# Mutating a minibinder against an Aliikangiella TlpA family protein disulfide reductase

Target sequence: MIVNQSDKQKNFTQIRKTIAYKFTLILFMNALFLAGCSQNGEFMLMNGEKRSLDDYQGSWVVVNFWAEWCAPCLEEVPELNKIHGTSADQPIQVIGVSFDPLENQQITAIINKWKIKYPVMASDPVPILPFGLPAQLPTNYLINPQGEVVEKLIGKQSAETILKAIGRTKNKN

Starting binder: QIDEEEFSKAFREFIEYAAEEMKNNDISLSEFRELAEAFFEAFGISPEDVDSFIDWDRFYESVKRRAQ

A model of the two together, with the target as the first chain:
Amino acid sequence: MIVNQSDKQKNFTQIRKTIAYKFTLILFMNALFLAGCSQNGEFMLMNGEKRSLDDYQGSWVVVNFWAEWCAPCLEEVPELNKIHGTSADQPIQVIGVSFDPLENQQITAIINKWKIKYPVMASDPVPILPFGLPAQLPTNYLINPQGEVVEKLIGKQSAETILKAIGRTKNKN
Amino acid sequence: QIDEEEFSKAFREFIEYAAEEMKNNDISLSEFRELAEAFFEAFGISPEDVDSFIDWDRFYESVKRRAQ
Repeated sequence: MIVNQSDKQKNFTQIRKTIAYKFTLILFMNALFLAGCSQNGEFMLMNGEKRSLDDYQGSWVVVNFWAEWCAPCLEEVPELNKIHGTSADQPIQVIGVSFDPLENQQITAIINKWKIKYPVMASDPVPILPFGLPAQLPTNYLINPQGEVVEKLIGKQSAETILKAIGRTKNKN
Repeated sequence: QIDEEEFSKAFREFIEYAAEEMKNNDISLSEFRELAEAFFEAFGISPEDVDSFIDWDRFYESVKRRAQ
């Protein structure tokens, strides 16, 4: 029943190698497959509304990826609450997306605990977005009033940095 | 270059794998952290970058909840 430290370390080292090999091979295989998928963005909000990114034309949209275990994601929430429903040259809408697939009850608990005041997508059905999970958190995708993704903001943002990103990207289209 | 859709699928598989290992092998927080770091590193994300956004105790407990 007692496993010595050397045997446990060797077994764990083999598990680590298996993970690295398996997921490195997956990345390599898919780097050769450059399929561009044009997606309009379809998702369910936690309030039960089925929405599309096309429904947000005429507004700036900030799609915010977060996770419960992501400390800077929690720190970002007050800043996102501050800009949601305000305007730059056009209205600004924030929509949260869980990095983890979570049940509705878990998402509701986090919304209440974190005091999230902007809409959040349900994890089921899986949101259809013109981007997938970012590899780092938080990540905010900025979508212009024409429905185009114009910037990927990696790391914690403030209301001010998001407004600056809007200012610099509105002239690209 | 990371394909975000492929990362999404791999992340779900990693979480399921890690949860099963916790159930079957009683892996510790430090062992779980090593598994997660190896996973992210396979996608080119350094341990330093991962550490900047993960609360390891919360992440470990989140995966443990799946193992129950």

The site on this reductase combines a largely hydrophobic helix, including Ile19 and Phe23, with loops around Trp69, Phe99 and Leu133 to Leu137. The 68-residue binder meets it with four helices and their connecting loops. Structures and outcomes here are all model predictions, so experiments might disagree.

Each design is compared with the reference, the best so far. Residues are the binder's unless marked as the target's.

## Tyrosine in place of Ile2

With tyrosine in place of Ile2, predicted affinity rises. Isoleucine only grazes target Ala135 from the N-terminal loop. Tyrosine packs against it and hydrogen-bonds to its backbone, which probably explains the gain. This becomes the reference.

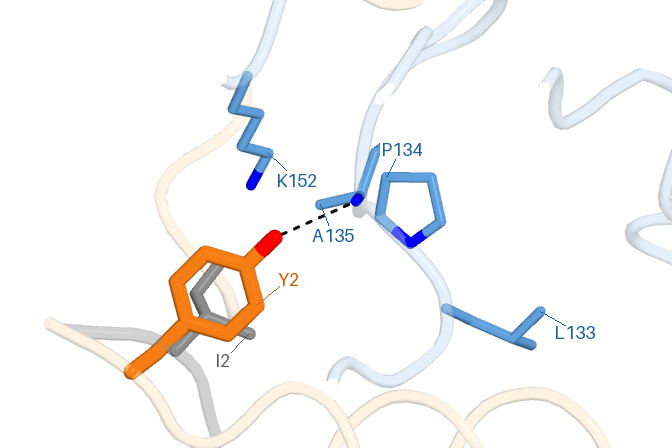
Position 2, with the old isoleucine gray, the new tyrosine orange, and target Leu133, Pro134, Ala135 and Lys152 blue. Here and below, any dashes link polar atoms that lie close in one sampled model; the description keeps to bonds found in a majority of the models.

## Leucine in place of Phe7, lysine in place of Arg66

Leucine in place of Phe7 and lysine in place of Arg66 make a far poorer predicted binder. From helix 1, Phe7 packs against target Phe99, Leu133, Pro134 and Ala135, while leucine only skims the last three. Position 66 is marginal with either side chain. Neither mutation is kept.

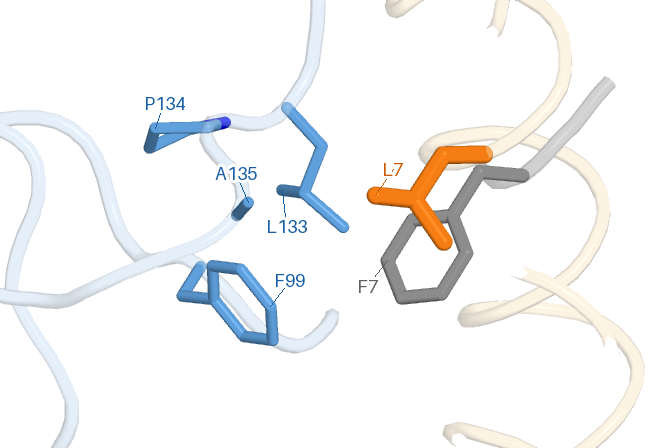
Leucine replacing Phe7, beside target Phe99, Leu133, Pro134 and Ala135.

## Leucine in place of Phe7 alone

With only leucine in place of Phe7, computed binding goes down sharply, so this mutation suffices for a large loss. Leucine packs only against target Leu133, and Tyr2 loses its hold on target Ala135. Leucine apparently cannot stand in for the broad, flat ring, and Phe7 stays.

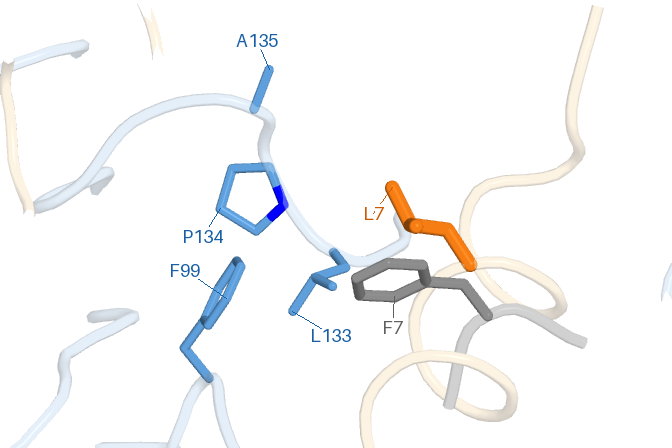
The lone leucine mutation at Phe7, with target Phe99 and Leu133 to Ala135.

## Leucine in place of Phe14, tryptophan in place of Ile54

Given leucine in place of Phe14 and tryptophan in place of Ile54, the binder is much less likely to bind, by the model. Phe14 normally rests on target Ile19 and Phe23, and Ile54 on target Trp69. The mutant has no reliable placement, so its contacts cannot show which mutation is responsible. Both are dropped.

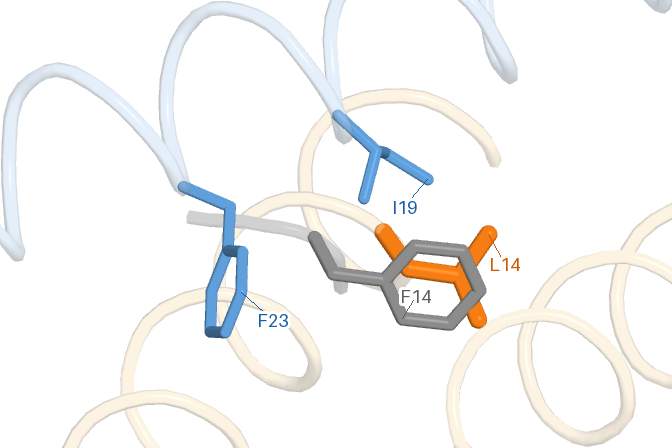
Leucine replacing Phe14, near target Ile19 and Phe23.

## Alanine in place of Ser8, leucine in place of Phe32

Alanine in place of Ser8 and leucine in place of Phe32 give a better predicted binder. Alanine gives up serine's hydrogen bond to the backbone of target Leu133 but still packs there, and a methyl group may suit that greasy neighbor. Position 32 has no lasting target contact either way. The contacts don't explain the gain, and both mutations carry forward.

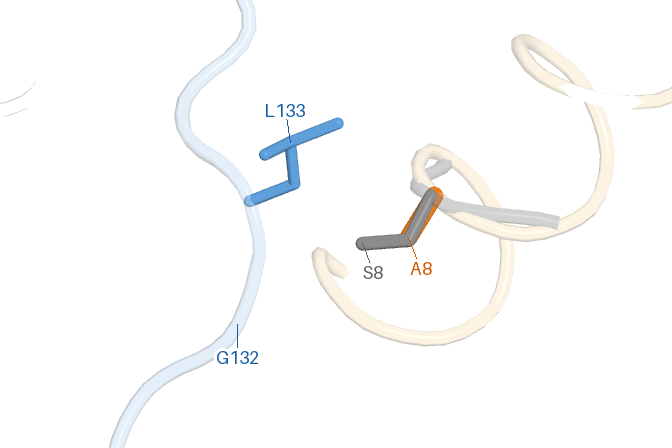
Alanine replacing Ser8, beside target Gly132 and Leu133.

## Asparagine in place of Glu5, valine in place of Leu35, methionine in place of Arg58

Predicted affinity rises with asparagine in place of Glu5, valine in place of Leu35 and methionine in place of Arg58. Asn5 brushes target Gly132. Val35 packs against target Arg16 and Ile19, whereas Leu35 has no stable contact in the reference.

In helix 4, methionine keeps arginine's packing on target Trp69, adds target Glu68, and removes a positive charge near target Lys113. Better packing and less repulsion could both help, but the credit can't be divided. All three join the reference.

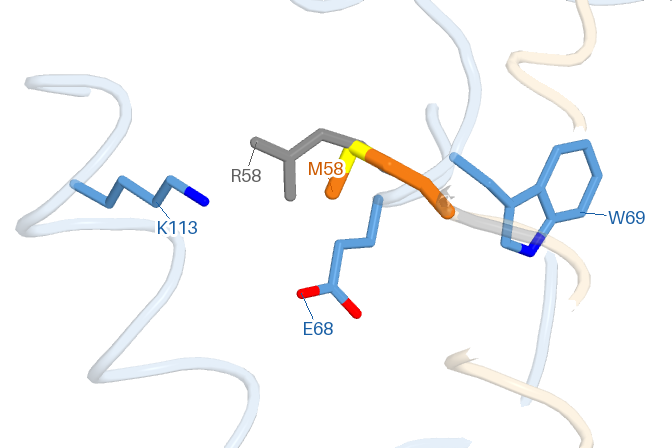
Methionine replacing Arg58 near target Glu68, Trp69 and Lys113, with the old binder superimposed on the new pose.

## Leucine in place of Phe39

Leucine in place of Phe39 makes computed binding go down steeply. Both side chains reach target Phe23 from helix 2, but leucine may be a poor substitute for ring-to-ring packing. Tyr2 also loses its contacts with target Ala135. Phe39 is retained.

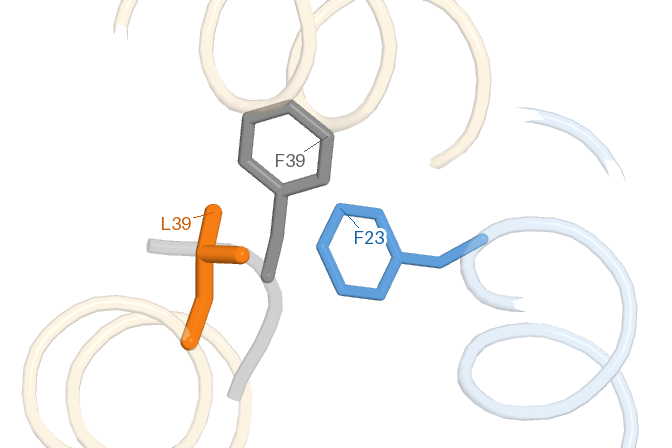
Leucine replacing Phe39, against target Phe23.

## Glutamate in place of Asp49

Glutamate in place of Asp49 leaves predicted affinity about level. The longer side chain in helix 3 packs against target Gln136, which aspartate only grazes, but this seems to add little. The reference stands.

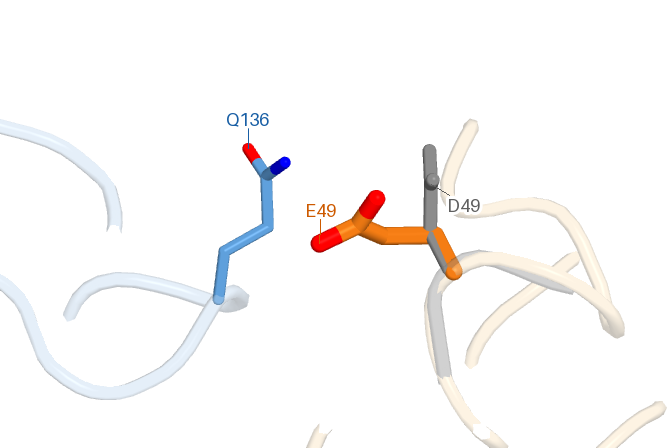
Glutamate replacing Asp49, next to target Gln136.

## Tyrosine in place of Phe40

With tyrosine in place of Phe40, the design is more likely to bind, by the model. Phenylalanine hardly reaches target Ala135. Tyrosine packs against it and hydrogen-bonds to its backbone, plausibly through the added hydroxyl. The binder also shifts, with Glu4 engaging that alanine as Tyr2 lets go. This is the new reference.

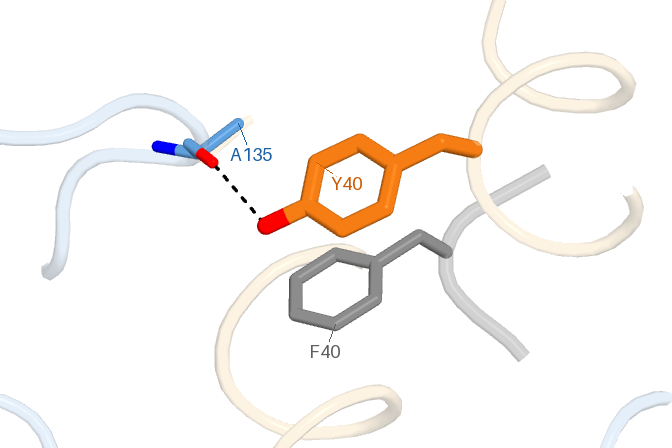
Tyrosine replacing Phe40, beside target Ala135.

## Arginine in place of Lys23

Arginine in place of Lys23 gives a poorer predicted binder. Neither side chain holds a target contact, so there is no direct explanation, although the binder moves and Glu4 loses target Pro134 and Ala135. Lysine stays.

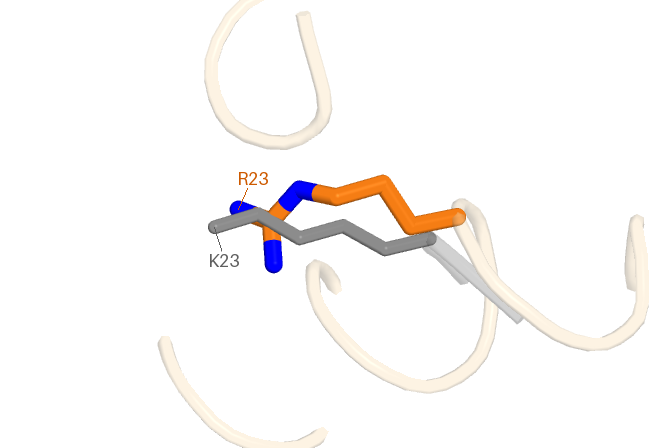
Arginine replacing Lys23, with no target residue close enough to draw.

## Glutamine in place of Lys9

Computed binding is essentially unchanged with glutamine in place of Lys9. Lysine skims target Leu133, and glutamine skims target Asn30, Leu34 and Leu133, suggesting a peripheral position. The mutation is not adopted.

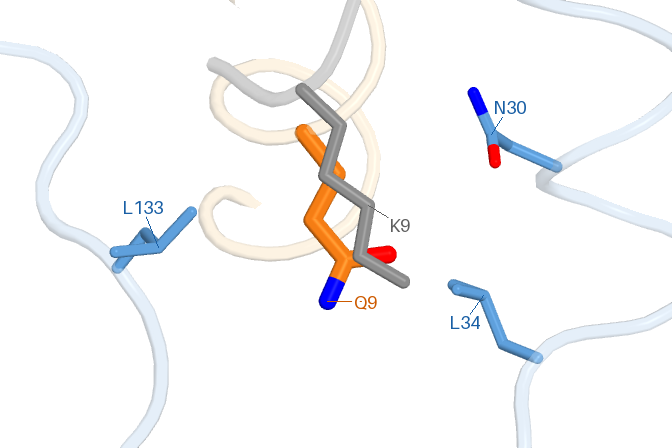
Glutamine replacing Lys9, near target Asn30, Leu34 and Leu133.

## Valine in place of Arg12

Predicted affinity falls with valine in place of Arg12. Arginine hydrogen-bonds to the backbone of target Phe99 and packs against target Phe99, Pro101 and Leu133. Valine, short and nonpolar, keeps none of this, which likely accounts for the loss, and the binder shifts. Arg12 remains.

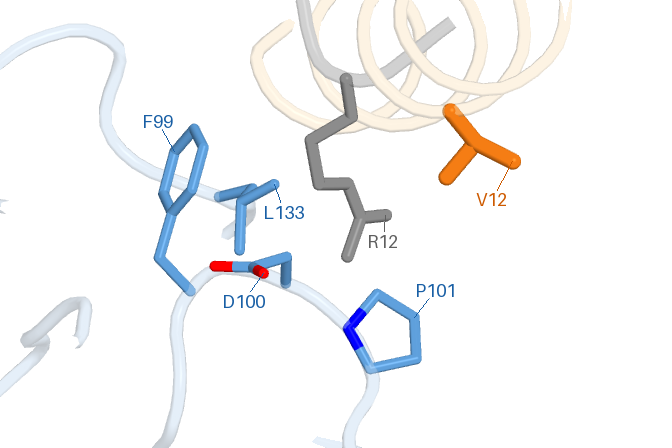
Valine replacing Arg12, with target Phe99, Asp100, Pro101 and Leu133.

## Alanine in place of Glu4, glutamine in place of Lys9, valine in place of Ile27

Combining alanine in place of Glu4, glutamine in place of Lys9 and valine in place of Ile27 makes computed binding go down. Alanine forfeits Glu4's salt bridge to target Lys152 and its hold on target Pro134 and Ala135. Valine loses Ile27's packing on target Ile15. Since Gln9 is neutral alone, these two shortenings are the likelier causes. None is kept.

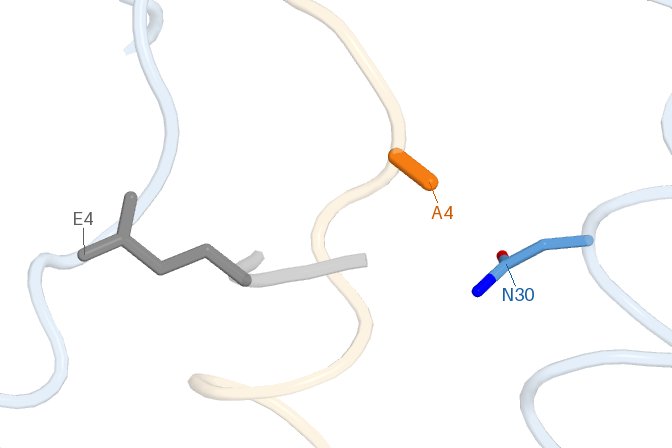
Alanine replacing Glu4, with target Asn30 drawn and the old binder superimposed on the new pose.

## Glutamate in place of Ser30 and Asp49

With glutamate in place of both Ser30 and Asp49, the design is less likely to bind, by the model. Glu49 gains packing and a hydrogen bond with target Gln136, while position 30 stays off the target. The binder moves, separating Glu4 from target Ala135. Glu49 is neutral in an earlier reference, but that does not prove Glu30 responsible. Both are discarded.

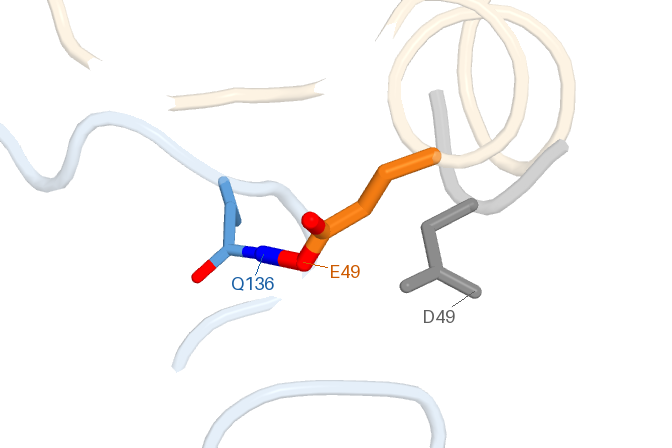
Glutamate replacing Asp49 in the double mutant, beside target Gln136.

## Tyrosine in place of Phe7

Tyrosine in place of Phe7 yields a far poorer predicted binder. Phe7 now packs only against target Ala135, while tyrosine also reaches target Phe99, Leu133 and Pro134. However, the binder shifts and Glu4 loses target Pro134 and Ala135. The hydroxyl may fit badly in these nonpolar surroundings, so extra contact need not help. Phe7 stays.

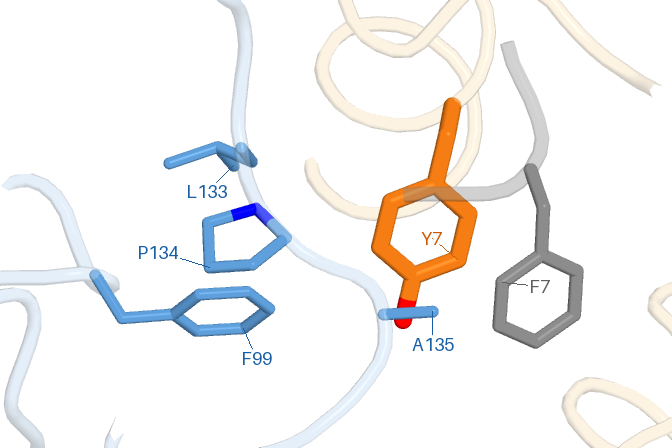
Tyrosine replacing Phe7, among target Phe99, Leu133, Pro134 and Ala135.

## What this target wants

The best design is the one that introduces Tyr40, and it also carries Tyr2, Asn5, Ala8, Leu32, Val35 and Met58. It is a far better predicted binder than the start, with a confidently modelled interface.

Final binder: QYDENEFAKAFREFIEYAAEEMKNNDISLSELREVAEAFYEAFGISPEDVDSFIDWDMFYESVKRRAQ

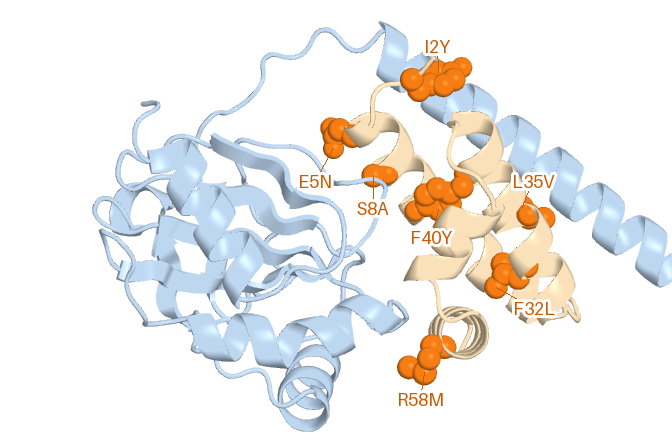
The final complex, with the target pale blue, the binder pale orange and mutated side chains as orange spheres.

The predictions favor phenylalanine at position 7, by target Ala135, and at 39, against target Phe23. They also favor long or polar side chains that reach the target's loop backbone: Tyr40 and Glu4 at target Ala135, and Arg12 at target Phe99. Glu4 additionally pairs with target Lys152, though it is never mutated alone. Hydrophobic Phe11, Phe53, Ile54, Met58 and Phe59 cover target Trp69, with their individual contributions untested.

The predictions argue against leucine or tyrosine at 7, leucine at 39, valine at 12, arginine at 23, and leucine at 14 combined with tryptophan at 54. Extra contacts from positions 9 and 49 bring no computed gain.